Biochemist: A tryptophan on one strand of the target stands out at this site, with a histidine-bearing loop just before it. The target is a DUF4258 domain-containing protein from Propionibacteriales, and the binder is a nanobody.

Target sequence: MGPAIYLGLVIADPSVVAKLHEKHTITLEQVREAIQWPAKARTAEETHPEHGWRVVAIGTAACGDTVLATLLPVPTWAGTAADTWVVLTARWVR

Starting nanobody: EVQLVESGGGVVQPGGSLRLSCVASRISVRNTVMAWYRQTPGNQRDWLATIISGGLTKYADSVKGRFTVSRDNAKNTVYLQMNSLRPEDTALYYCRDELRDYWGQGTLVTVSS

Backbone model:
């Protein structure tokens, strides 16, 4: 893991939000608490033969537990926040 | 829904080159993260290359230096330039929209020994 950095805006598709809740018992709000600005997240690039290139982020939610999220950076356009990241999956690190 | 259509596959001798195309509809390739994968029978798909916003590219070690991913936003197309092809590159090649998890139908590349 590299140094901690700030991630501007963390978003997720509604279907991912549902999957996070159902399969991992985690909400997008909890993910944001852990890794979205003003929190700092530790990040690393990850490549996987089957899943490709991703960014992994680790941070601590308000409850004190650690969140691990897999993200992709997205284009920013007029009217969107710079430094936007899409959550692909997230889980608690127990 | 999003459609991704790959083309450009064919039969080539070892050491040859091919350029694959992935034409997208109902999305702009500029607004997403596009990637190339390949698959041989009985195996999982293998990631090859990713192109992200701003044109930054990432490659699997197995193809780095031989394959180049690129994008033409005006044609809404992503390319995979494949050079120095080897028999182990024989596979069905797919493009994917990583943010929406849509796949193309694939285009077959055969590198004959």

How do they meet?

Structural biologist: The structures and binding effects are all computed estimates, which only experiments could confirm. Numbering runs sequentially along each chain, without an antibody scheme. That tryptophan, W53, touches the binder's framework W47 and its CDR2 residues I52 and K58. Binder L99, in CDR3, lies against the target's hydrophobic L72, V74 and V86.

Biochemist: The first step changes the binder by G54R+L99R, in CDR2 and CDR3. What happens?

Structural biologist: Predicted binding is improved, and this becomes the parent. R99 gives up leucine's contacts with target L72 and V74, but keeps V86 and forms a salt bridge with D13. Arginine can both pack and pair with an acid, which may explain the gain. Binder position 54 has no steady contact before or after, though its contribution cannot be separated.

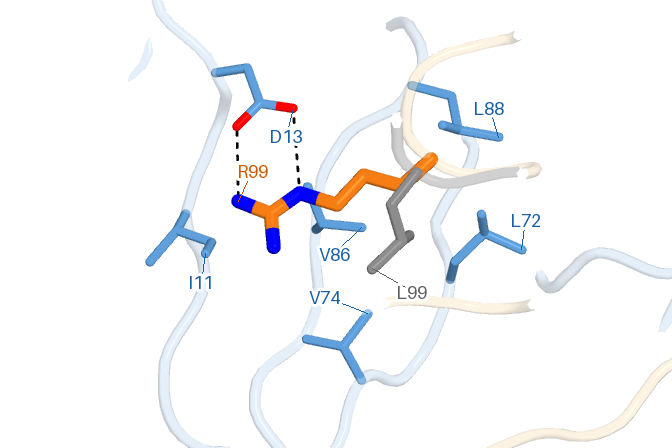
L99R near target D13, L72, V74 and V86, with the old side chain gray, the new one orange and target residues blue. Dashes in these pictures mark polar contacts in a single prediction; the description keeps to bonds found in a majority of the models.

Biochemist: What about V33I+R99N, with position 33 in CDR1?

Structural biologist: It comes out behind the parent in the prediction. I33 adds target V74 to the existing L72 contact, but the shorter, neutral N99 loses the D13 salt bridge and only grazes V86. Binder K58 also loses its bridge to target E45. The lost charge pairs plausibly outweigh the extra packing.

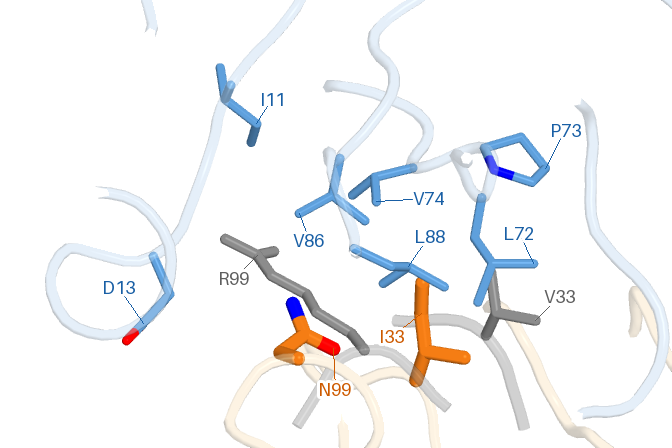
V33I+R99N near target D13, L72, V74 and V86.

Biochemist: And V33Q+R99N?

Structural biologist: Predicted binding is sharply reduced, and no reliable pose emerges. This differs from the previous variant only at position 33, suggesting that a polar amide is poorly suited to the place beside target L72.

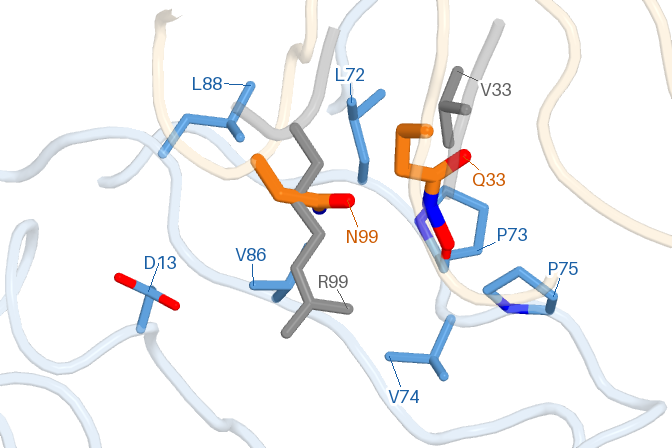
V33Q+R99N near target D13, L72 and V86.

Biochemist: What does E98Q do in CDR3?

Structural biologist: Predicted binding is essentially unchanged, so the parent stays. E98 rests on target L72, whereas Q98 hydrogen-bonds to the backbone of H51 and W53. Binder Y37 and R96 gain backbone hydrogen bonds nearby, while binder Q44 stops packing against target E50. Extra hydrogen bonds need not pay, perhaps because those groups must first shed water.

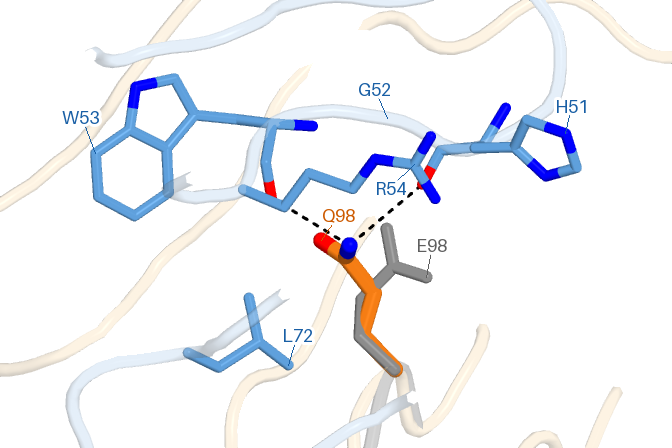
E98Q near target H51, W53 and L72.

Biochemist: How about K58D in CDR2?

Structural biologist: It is expected to reduce affinity greatly, and the binder cannot be placed with confidence. K58 pairs with target E45 and lies along W53. Aspartate would probably face E45 with a like charge and lack the length to cover the ring.

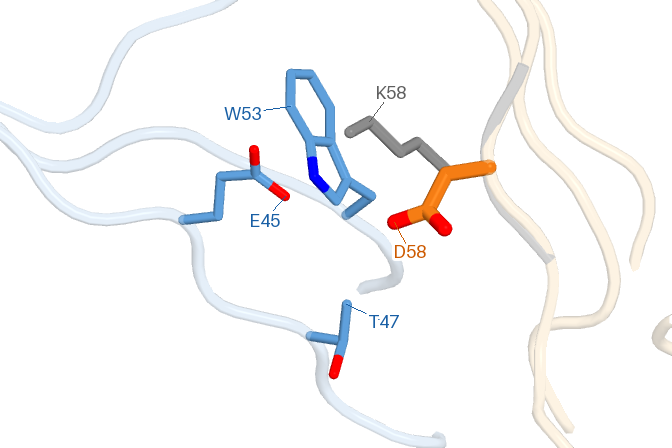
K58D laid onto the parent's pose, near target E45 and W53.

Biochemist: Next is T32S, in CDR1.

Structural biologist: That scores above the parent in the prediction and is carried forward. Serine has one methyl group fewer than threonine, but both only brush target P75, so the contacts do not explain the gain.

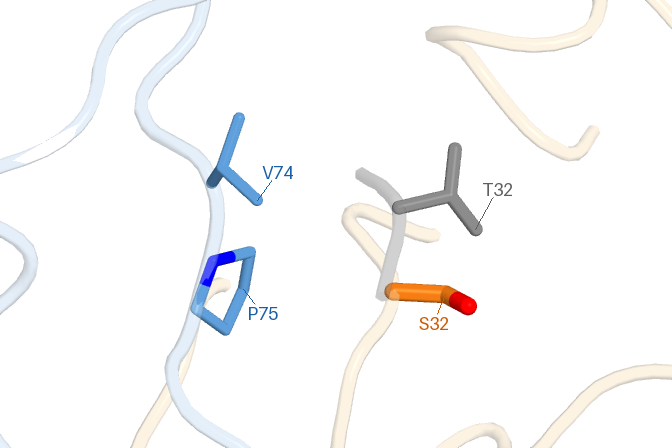
T32S near target V74 and P75.

Biochemist: What follows from V29I+V33P, both in CDR1?

Structural biologist: The pair is expected to enhance affinity and joins the parent. Position 29 has no steady contact either way. P33 keeps valine's contacts with target L72 and P75 and adds V86. The pose shifts: binder R30 gains a backbone hydrogen bond with target W77, and binder I52 trades W53 for P75. The K58 and R99 salt bridges both disappear. Proline's compact, nonpolar ring may suit this patch, but neither change is assessed alone.

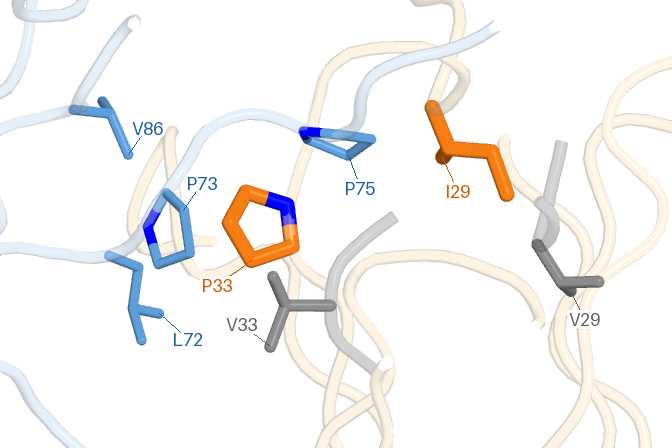
V29I+V33P near target L72, P75 and V86.

Biochemist: And I52V+R99L?

Structural biologist: Predicted binding is reduced. V52 still touches target P73 and P75, and L99 adds I11 to the V86 contact. Binder K58 regains target E45, but binder R30 loses its hydrogen bond to W77. That loss or the smaller valine might matter, though the cause is unresolved.

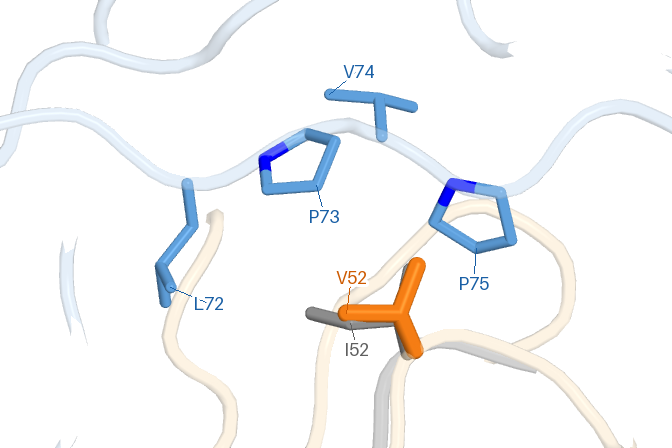
I52V near target P73 and P75.

Biochemist: What about I52F?

Structural biologist: It falls far behind in the prediction, with no dependable pose. Isoleucine sits against target P73 and P75, and a rigid aromatic ring is probably too bulky there.

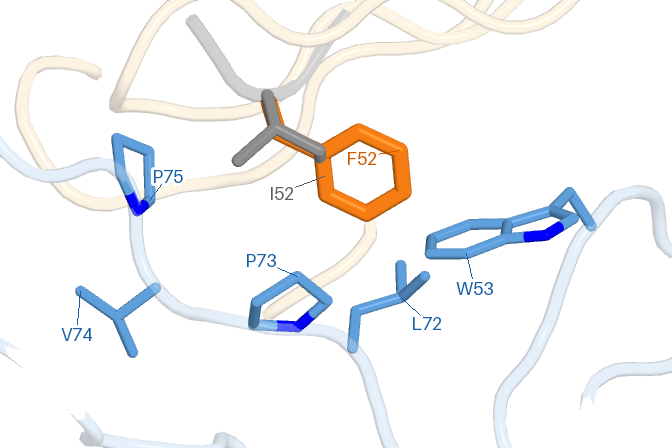
I52F laid onto the parent's pose, near target W53, P73 and P75.

Biochemist: How does D101Q fare in CDR3?

Structural biologist: It comes out ahead in the prediction and becomes the parent. D101 forms a salt bridge with target K19. Q101 hydrogen-bonds to K19 instead, and also packs against V16 and bonds to the L88 backbone. Its greater reach, and an amide that both donates and accepts hydrogen bonds, probably help. Elsewhere, binder Y37 loses its bond to target H51, and target R54 loses both a salt bridge with binder E98 and an unfavorable approach to binder R96.

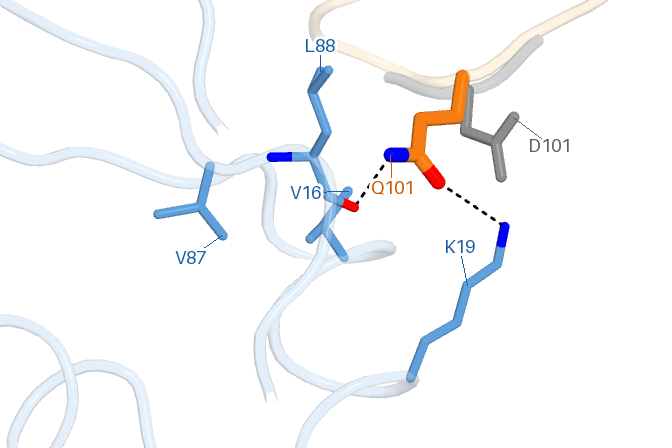
D101Q near target V16, K19 and L88.

Biochemist: What does I52M do?

Structural biologist: It is expected to reduce affinity. M52 keeps target P73 and reaches W53 and L72, but leaves P75, while binder P33 exchanges V86 for V74. The flexible methionine seems to rearrange packing that the branched isoleucine holds better.

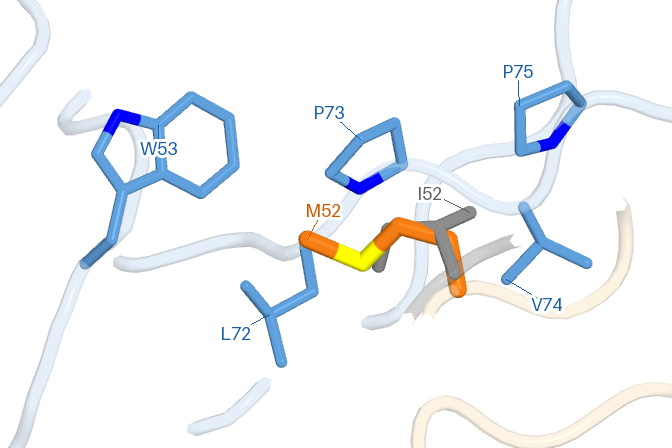
I52M near target W53, L72, P73 and P75.

Biochemist: And S32L?

Structural biologist: Predicted binding drops steeply. L32 loses serine's light touch on target P75, and binder P33 comes away from V86, although binder R100 gains a salt bridge with D13. A larger side chain may disturb how CDR1 sits.

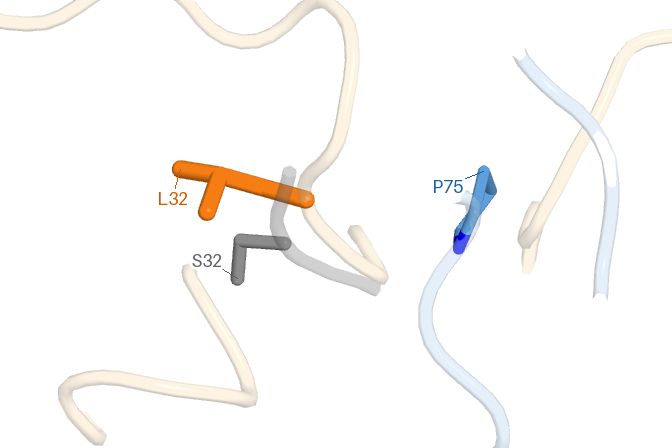
S32L near target P75.

Biochemist: What about R99S?

Structural biologist: It scores below the parent in the prediction. Both side chains touch target V86, so the contacts give no clear reason. Arginine's greater surface or its charge could matter even without a steady salt bridge.

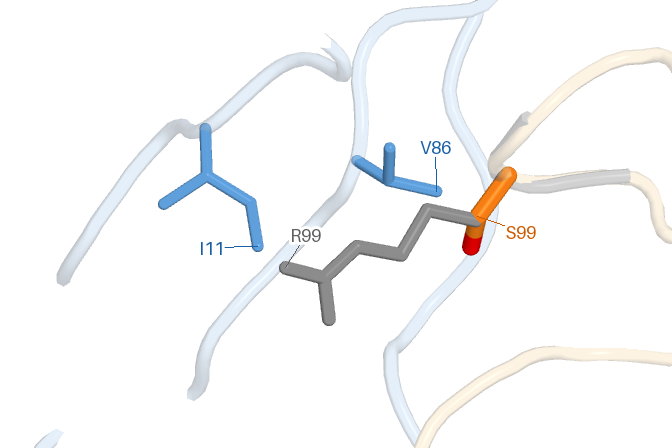
R99S near target I11 and V86.

Biochemist: How does S32E+K58R compare?

Structural biologist: Predicted binding is greatly reduced. R58 lies on target W53 as lysine does, while E32 has no steady partner and binder P33 again loses V86. The contacts with target H51 and R54 lost at D101Q return, including the unfavorable one. The resemblance to S32L points toward position 32, but K58R may contribute.

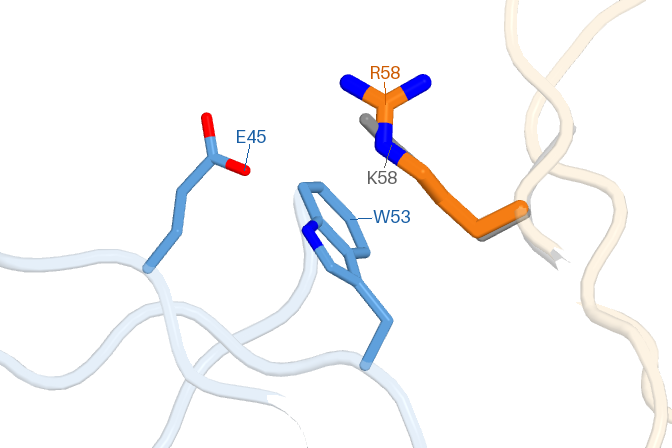
K58R near target E45 and W53.

Biochemist: And P33L+I52L?

Structural biologist: The pair lands far behind in the prediction. L33 keeps target L72 and P75 but loses V86, as does binder R99. L52 leaves P73 and P75 for W53, and binder N31 gains contact with W77. Both changes stay hydrophobic, which suggests that shape matters here as well as chemistry.

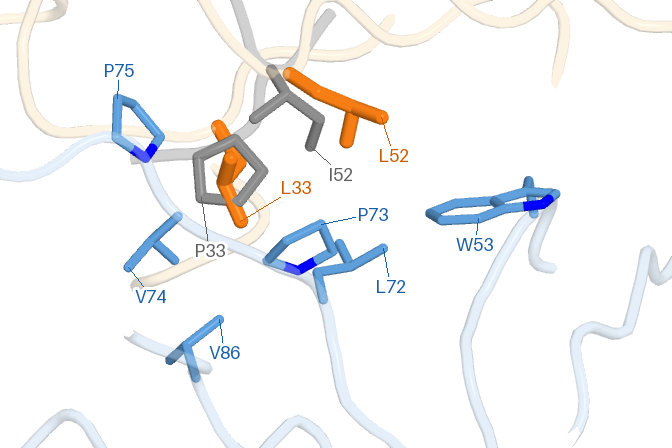
P33L+I52L near target W53, L72, P73, P75 and V86.

Biochemist: What happens with R30Q+I52M?

Structural biologist: Affinity is expected to fall. Q30 loses the packing and backbone hydrogen bond that R30 makes with target W77, and M52 again trades P75 for W53 and L72. Since I52M is also behind on its own, the cost of R30Q is unclear.

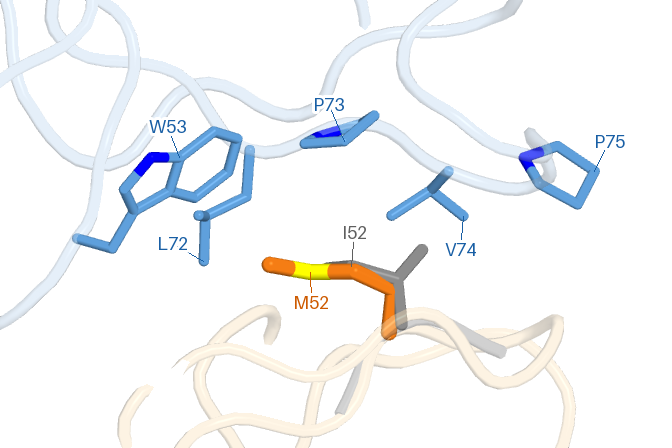
I52M near target W53, L72, P73 and P75.

Biochemist: And N31V+R100K, in CDR1 and CDR3?

Structural biologist: Predicted binding is about the same, and the parent is retained. V31, like asparagine, only skims target V74 and P75, and it loses a faint touch on W77. K100 keeps arginine's packing against D13 and adds a salt bridge, without a net benefit.

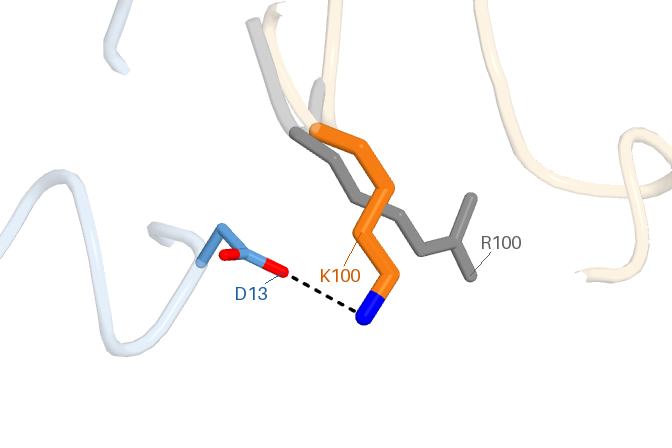
R100K near target D13.

Biochemist: Which design is best overall?

Structural biologist: The one carrying V29I+T32S+V33P+G54R+L99R+D101Q. Its predicted binding is far above that of the start, and its modelled interface is confident.

Final nanobody: EVQLVESGGGVVQPGGSLRLSCVASRISIRNSPMAWYRQTPGNQRDWLATIISRGLTKYADSVKGRFTVSRDNAKNTVYLQMNSLRPEDTALYYCRDERRQYWGQGTLVTVSS

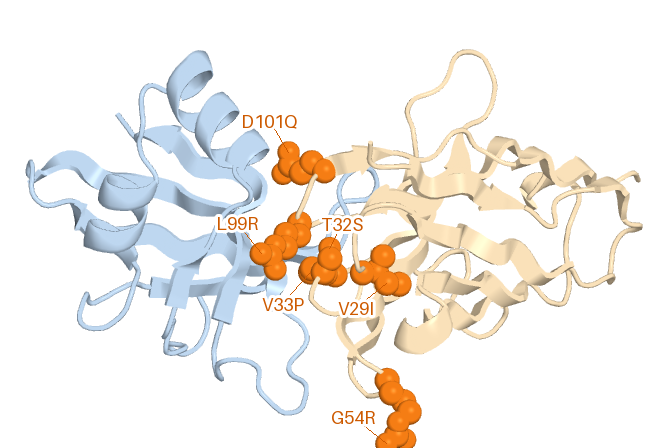
The whole final complex, with the target pale blue, the binder pale orange and side chains that differ from the start as orange spheres.

Biochemist: So what does this target want from a binder?

Structural biologist: The predictions favor closely fitted nonpolar side chains on the target's L72, P73, P75 and V86 patch: proline at binder position 33 and isoleucine at 52, with a small serine at 32. They favor glutamine at 101, reaching target V16, K19 and the L88 backbone, and long, positive side chains at 58 and 99, against W53 and V86. Binder W47 on the target's stretch from T47 to W53, and binder R30 on W77, also carry the modelled interface, though neither is changed alone.

The predictions argue against an aromatic ring or methionine at binder position 52, a larger residue at 32, glutamine at 33, aspartate at 58 and serine at 99. An added salt bridge or hydrogen bond does not reliably improve predicted binding, especially when the hydrophobic fit is disturbed.